Side-chain choices in a minibinder against 4-oxalocrotonate tautomerase

How does a protein hold on to a surface that is part exposed backbone and part hydrocarbon? The edge of a strand offers hydrogen bonds, but a partner must align well enough to replace the water already there. The nonpolar face of a helix poses a problem of shape. This site on 4-oxalocrotonate tautomerase, from Alphaproteobacteria, presents the two side by side.

The target sequence is: MTMAITTIRIDYASLPDGFDQSRKDAVAEAIESQLRDSGIKADASDVISHLKIELPTCGLAAAATVLADLGLI

The starting minibinder, 94 residues long, is: SSLAEIKARFLATLRKIADDVEKDPKEALKNYSSLTEKIGPWTIVGALPSLAEAVLEAAKGAKRDGYFMLQWEDPDEPFEPEKNILVIILIEPN

Computed backbone of the complex, before any changes:
């Protein structure tokens, strides 16, 4: 079985209005915490032009559900 | 279809792709690297990295776009982007 990793890119221009883009590091930390509270071993970080989320591919479907609930996809 | 139904179909598609990559990533790459599927107003594109770059450039100005880069390493082979990455692109046109 292959250990696959998924990287998700969310451009800041695509974030819903409810996200405080003046504090992008706090947005990344909040998303990371939400994913980890849902049992997903995710890392989220601000990489200047976009939000980067890294997680095991086996957790992608659950992560995508969390992100959809947050309005990010 | 309602937005909730569209999202559920997308999430189900993404789950299937992720499961297939976990089971047999080389076969998944073959099967999904030319995927184009419409789910309501959304278009899902599966591509190798070089094609994904062109698709994302062509989709500039869409109402929404984003991507999921699924990648893996083989234990005894060097990593090569066109052999080890599947890009799934979500586009909602204007």
């Amino acid at each position: 079985m292959t250990m696959a990793i998924t990287t998700i890119r969310i451009d800041y221009a695509s974030l819903p209005d409810g996200f405080d883009q003046s504090r992008k590091d706090a947005v990344a930390e909040a998303i990371e915490s939400q994913l980890r509270d849902s049992g997903i071993k995710a890392d989220a970080s601000d990489v200047i032009s976009h939000l980067k989320i890294e997680l095991p591919t086996c957790g992608l479907a659950a992560a995508a559900t969390v992100l959809a609930d947050l309005g990010l996809i | 279809s309602s937005l909730a139904e569209i999202k559920a179909r997308f999430l189900a598609t993404l789950r299937k792709i992720a499961d297939d990559v976990e089971k047999d990533p080389k076969e998944a790459l073959k099967n999904y690297s030319s995927l184009t599927e419409k789910i309501g107003p959304w278009t899902i594109v599966g591509a190798l990295p070089s094609l994904a770059e062109a698709v994302l450039e062509a989709a500039k100005g869409a109402k929404r776009d984003g991507y999921f880069m699924l990648q893996w390493e083989d234990p005894d082979e060097p990593f090569e982007p066109e052999k080890n990455i599947l890009v799934i692109i979500l586009i909602e046109p204007n």

The binder's third strand pairs with the target's strand at Ile5, Thr7 and Arg9, while its first helix lies against target Leu60, Ala61, Ala64 and Thr65. All structures and binding effects here are computed, not measured in a laboratory. Each design is made from the best so far, called the template, and compared with it.

Compare the Y67I design with the starting template: which is predicted to bind more tightly?

Result: The Y67I design, which becomes the template. Tyrosine and isoleucine at this position in the binder's third strand both pair with the backbone of target Arg9 and rest against that residue. Isoleucine is smaller and generally suits strands, but the unchanged contacts do not explain the gain.

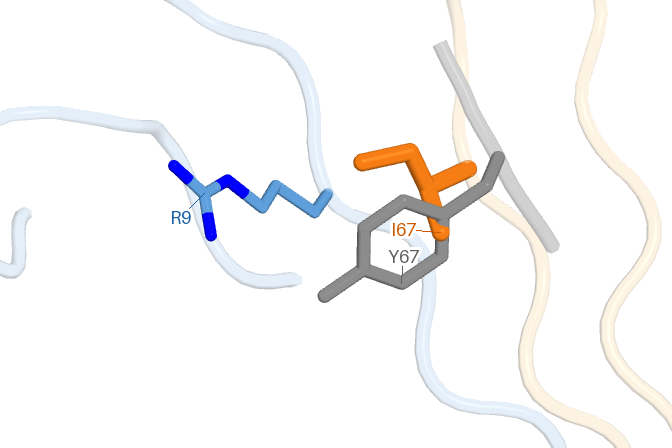
Y67I beside target Arg9, with the old side chain gray, the new one orange and the target blue. Only one of the repeated predictions is pictured each time, with dashes for its possible hydrogen bonds; the text counts only contacts that most of the models share.

Does the L11I/I67E design show enhanced predicted affinity over the template?

Result: No, greatly diminished. In the template, binder Leu11 in the first helix meets target Ala64 and Thr65, and binder Ile67 lies against target Arg9. The edited binder cannot be placed reliably, so there are no new contacts to inspect, and neither edit can be singled out.

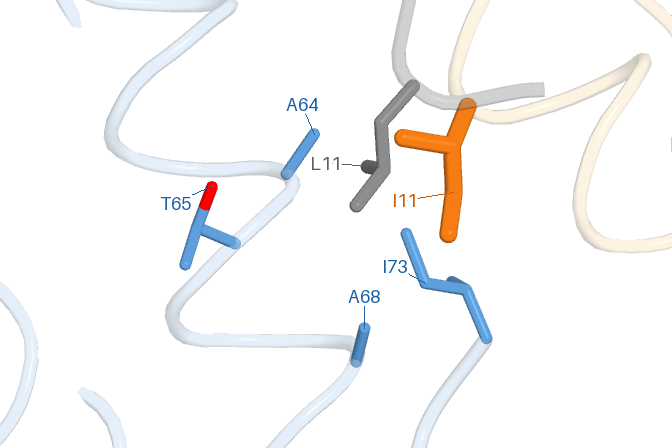
L11I with target Ala64, Thr65, Ala68 and Ile73.

Tell me, is R64F/E73L expected to compromise binding?

Result: Yes, severely. Binder Arg64, in the third strand, hydrogen-bonds to the backbone of target Gly71; phenylalanine has no side-chain donor and finds no lasting partner. Binder loop position 73 only grazes the target with either residue. The binder also shifts, and its Lys7 loses a bond to target Ala68. Removing the arginine may contribute, though the edits are not separated.

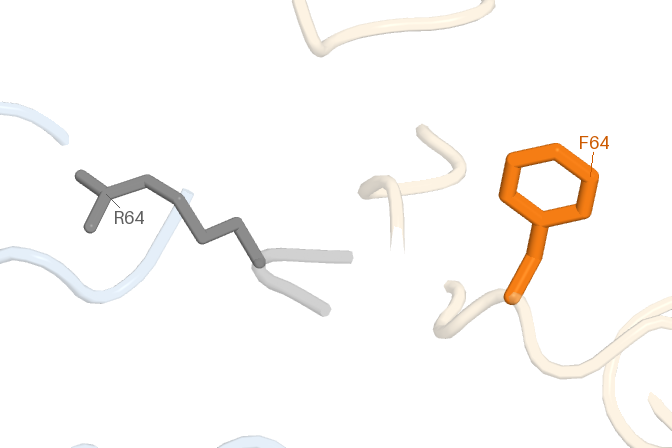
R64F, with the old binder laid onto the new pose and no target residue near enough to draw.

Set I67Y/M69Y beside the template: which has the tighter modelled binding?

Result: Neither; they look equivalent, and the template stays. Both binder strand positions keep their backbone pairing and packing, 67 with target Arg9 and 69 with target Thr7, and binder Glu22 gains a bond to the backbone of target Cys58. Since Tyr67 alone ranks below Ile67, Tyr69 may be offsetting its return.

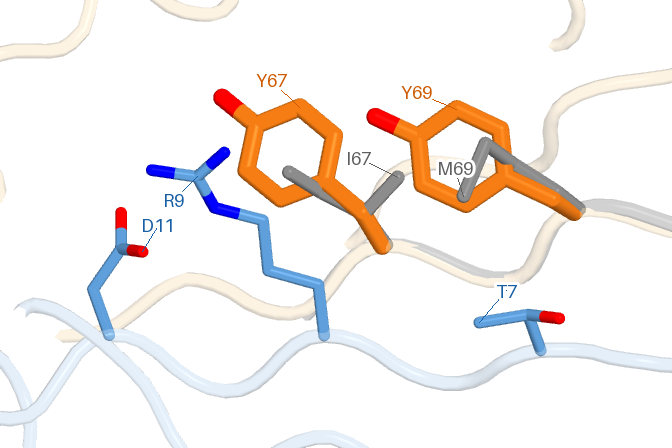
M69Y and I67Y with target Thr7, Arg9 and Asp11.

Is computed affinity enhanced in the E22Y/Q71W design?

Result: No, it falls sharply. The template's Glu22, in the first helix, bonds to the backbone of target Ala4 and touches Thr57 and Cys58, while its Gln71 pairs with target Ile5. Large aromatic rings might crowd this end of the interface, but no dependable bound structure emerges to check that idea.

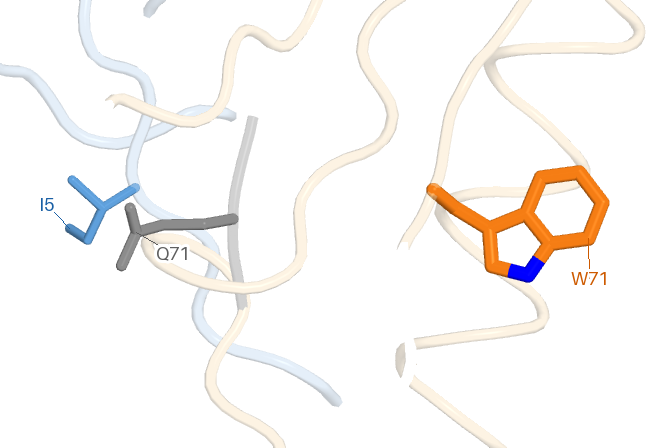
Q71W near target Ile5, with the variant laid onto the template's pose.

Would you expect E22D/Q71N to compromise binding?

Result: Yes, predicted binding is much weaker. Each edit keeps the functional group and shortens the side chain by one carbon. Binder Asp22 still touches target Thr57 and Cys58, but bonds to the backbone of Cys58 instead of Ala4. Binder Asn71 keeps its contacts with target Ile5 and adds a hydrogen bond. Reach may matter at one or both positions, although these contacts hardly account for so large a loss.

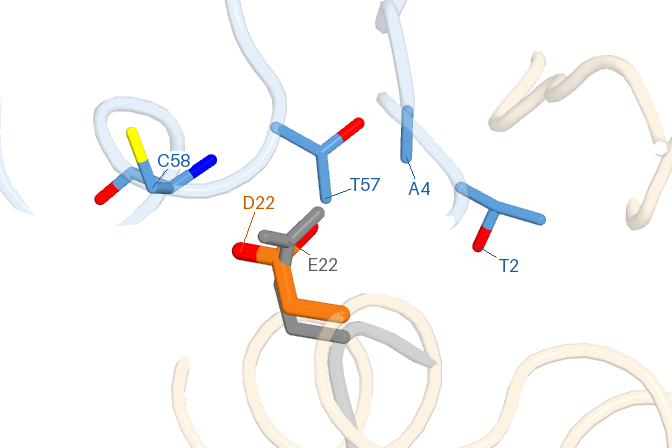
E22D among target Thr2, Ala4, Thr57 and Cys58.

Compare L11I/M69T with the template: which is computed to hold the target more tightly?

Result: The L11I/M69T design, and both edits are carried forward. Binder Ile11 keeps leucine's contacts with target Ala64 and Thr65 and also reaches Ala61. Binder Thr69 gives up methionine's packing against target Thr7 but preserves the backbone pairing. Elsewhere, binder Leu14 meets target Leu60, and binder Arg64 forms a salt bridge with target Asp11. A closer fit between the helices may be responsible, but the credit belongs to the pair.

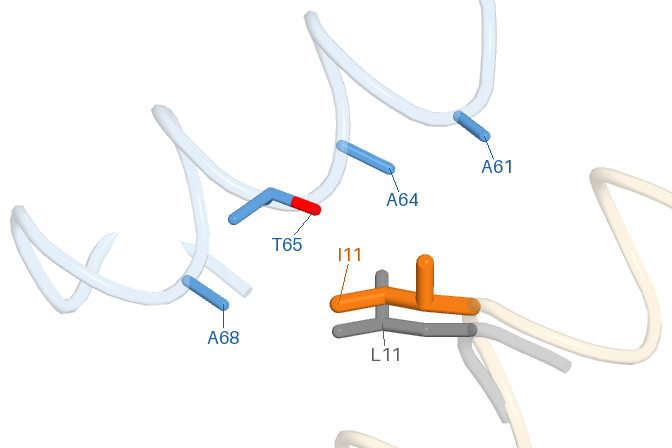
L11I against target Ala61, Ala64, Thr65 and Ala68.

Does I67E/L90Y raise predicted affinity above that of this template?

Result: No, it lowers it greatly. Binder Ile67 lies against target Arg9, whereas binder Leu90, in the fourth strand, has no persistent contact with the target. Glutamate beside arginine sounds attractive, yet the design settles into no trustworthy arrangement on the target, leaving the cause open.

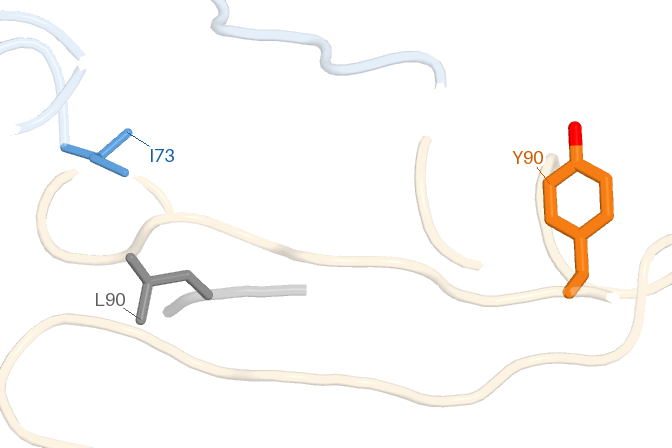
L90Y and target Ile73, with the variant laid onto the template's pose.

Tell me, does W72L compromise modelled binding?

Result: Yes, badly. Trp72, in the loop after the binder's third strand, rests on target Thr2 and Ala4; leucine meets Thr6 instead. The binder slides, so that its Thr69 pairs with target Arg9 and its Arg64 loses the salt bridge. This single edit suggests that the broad indole ring helps hold the strands in register.

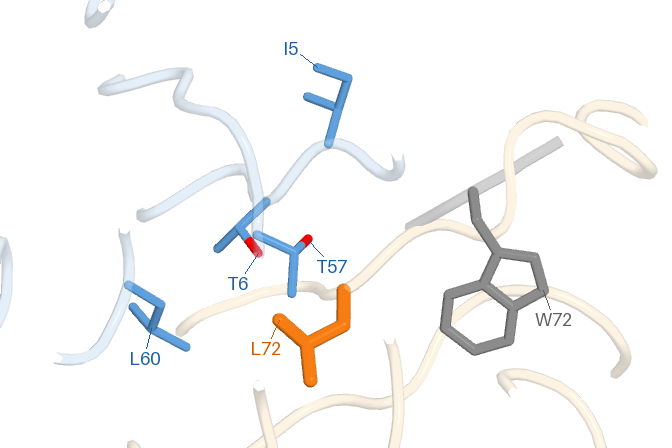
W72L with target Ile5, Thr6, Thr57 and Leu60, the old binder laid onto the new pose.

Between the R64D design and the template, which is the tighter predicted binder?

Result: The template, by a wide margin. Binder Arg64 has a salt bridge to target Asp11 and a backbone hydrogen bond to target Ser14. Aspartate would put a short, negative side chain near that negative Asp11. Repulsion is a reasonable inference, though the new complex is too uncertain to show it.

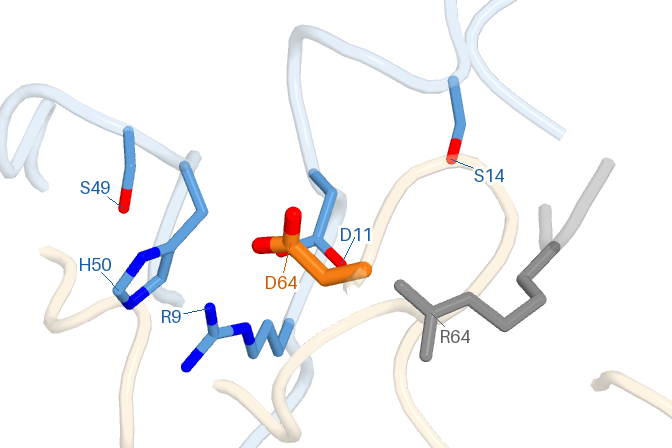
R64D near target Arg9, Asp11 and Ser14, with the variant laid onto the template's pose.

Does the D65V/G66L design show enhanced computed affinity?

Result: Yes, enhanced, and it becomes the template. In the binder's third strand, Gly66 only brushes the target, whereas Leu66 packs against target Ile10 and Ile73. Binder Val65, like the aspartate before it, makes only glancing contact. Binder Trp42 now also meets target Ile73, and binder Arg64 trades its salt bridge for a bond to the backbone of target Leu72. Burying this nonpolar patch plausibly helps, though neither edit is tested alone.

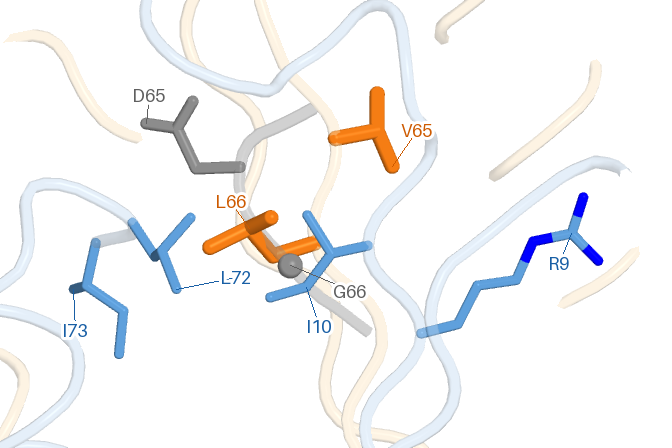
G66L and D65V with target Arg9, Ile10, Leu72 and Ile73.

Is I67E/Q71K predicted to compromise binding?

Result: No, it looks intact but no better, so the template stays. Binder Glu67 loses isoleucine's packing against target Arg9 but keeps the backbone pairing, and binder Lys71 pairs with target Ile5 as glutamine does. Backbone bonds need no particular side chain, which may explain the tolerance. The earlier losses involving I67E may therefore reflect its companion edits or the different templates.

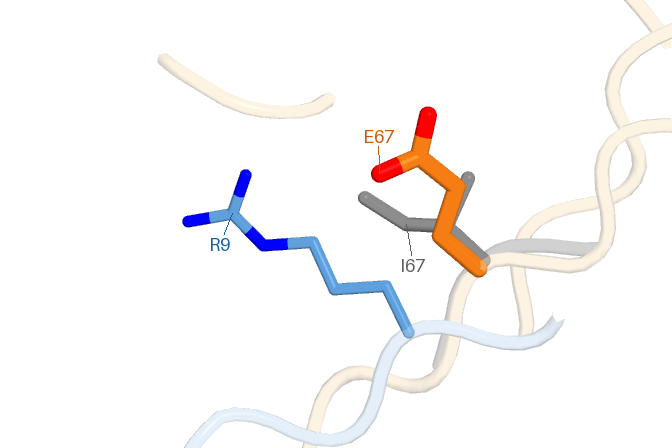
I67E beside target Arg9.

Compare L66W/T69H with the template: which is expected to bind more tightly?

Result: The template. Binder Trp66 still touches target Ile10 and Ile73 and adds a bond to the backbone of Leu72, while binder His69 keeps the pairing with target Thr7. However, the binder's Lys7, Trp42 and Arg64 lose their respective contacts with target Ala68, Ile73 and Leu72. The larger ring at 66 may displace its neighbours, though His69 could share the blame.

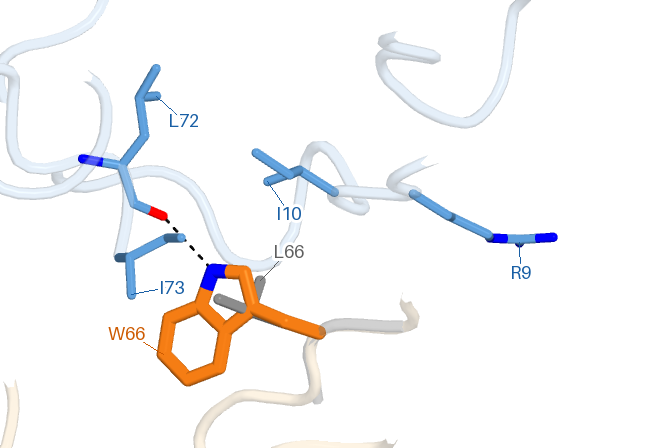
L66W with target Arg9, Ile10, Leu72 and Ile73.

Does V65I/F79D enhance modelled affinity?

Result: No, it is comparable, and neither edit is kept. Binder position 65 only skims target Arg9 and Ser14 as either valine or isoleucine, and binder loop position 79 has no stable target contact before or after. Presumably both are too peripheral for these edits to matter.

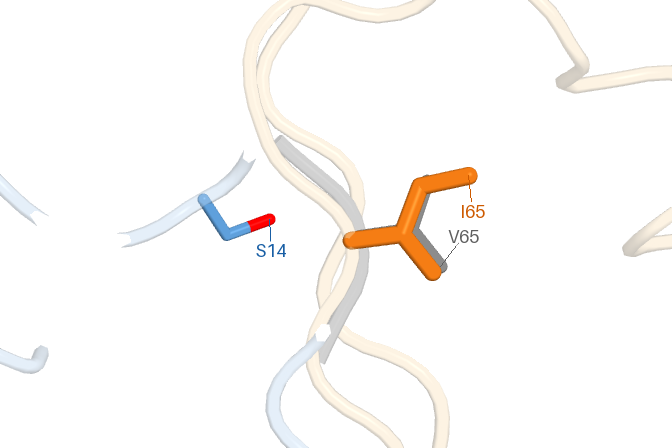
V65I near target Ser14.

Tell me, does K7W/V65T compromise predicted binding?

Result: Yes, it weakens it. Lys7, in the binder's first helix, hydrogen-bonds to the backbone of target Ala68 and Ile73. Tryptophan lies against both without those bonds, and binder Phe10 and Trp42 lose touch with target Ile73. Binder position 65 stays marginal as threonine. Lysine's flexible chain and amino group probably suit these backbone oxygens better, though the edits are not isolated.

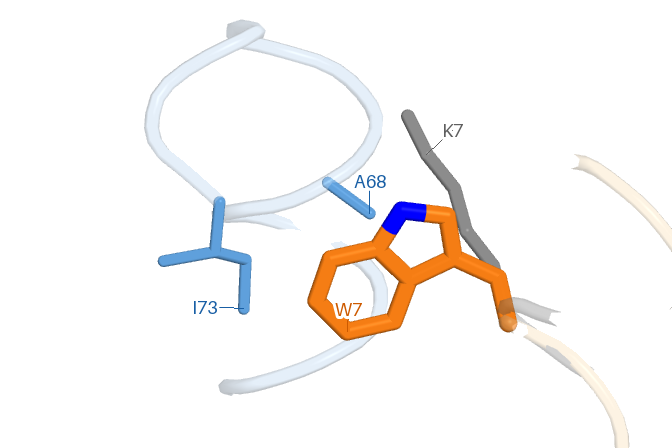
K7W with target Ala68 and Ile73.

Weigh I11L/F68Y against the template: which is computed to bind more tightly?

Result: The template, by far. Returning binder position 11 to leucine gives up target Ala61, and binder Leu14 loses target Leu60. Binder Tyr68 sits against target Ile8 and Leu60 as phenylalanine does, but brings a hydroxyl into nonpolar surroundings. Looser helix packing and the cost of burying that polar group could both contribute.

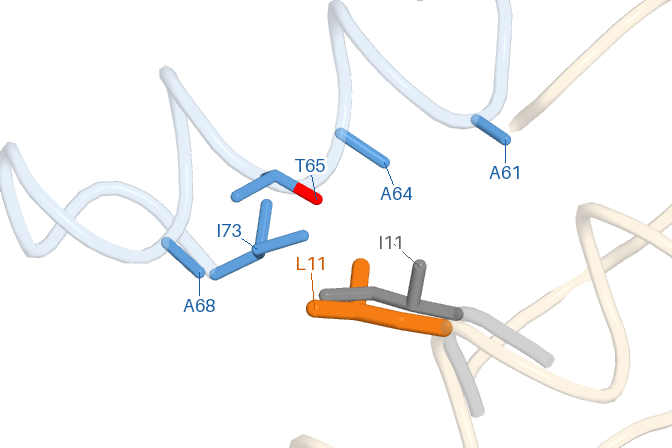
I11L with target Ala61, Ala64, Thr65, Ala68 and Ile73.

The best design overall carries L11I/D65V/G66L/Y67I/M69T. It is predicted to bind far better than the start, and its interface is modelled with confidence.

Its sequence is: SSLAEIKARFIATLRKIADDVEKDPKEALKNYSSLTEKIGPWTIVGALPSLAEAVLEAAKGAKRVLIFTLQWEDPDEPFEPEKNILVIILIEPN

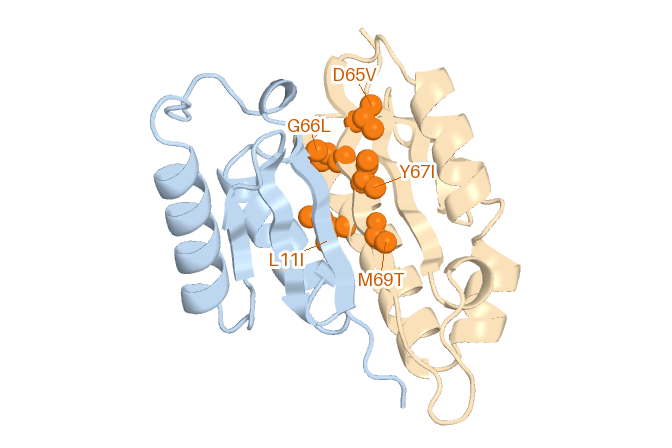
The final complex, with the target pale blue, the binder pale orange and side chains that differ from the start as orange spheres.

What, then, does this target want from a binder? The predictions favor a strand whose backbone at positions 67, 69 and 71 pairs with target Arg9, Thr7 and Ile5. Isoleucine, threonine and glutamine fill those places in the best design, with some latitude. Alternating with them are nonpolar binder side chains: Leu66 against target Ile10 and Ile73, Phe68 against target Ile8 and Leu60, and Leu70 against target Thr6, Thr57 and Leu60. At the strand's ends, the predictions favor a long, positive Arg64 and a broad, aromatic Trp72.

On the binder's helix, they favor Ile11, Leu14 and Ala18 fitted against the target's helix, flanked by Lys7 and Glu22, which bond to the target's backbone. They argue most directly against shrinking binder Trp72 to leucine or reversing the charge of binder Arg64. Less certainly, because the evidence comes from paired edits, they discourage large rings at binder positions 7, 22, 64, 66 and 71, shortening 22 and 71 together, and adding a hydroxyl at 68.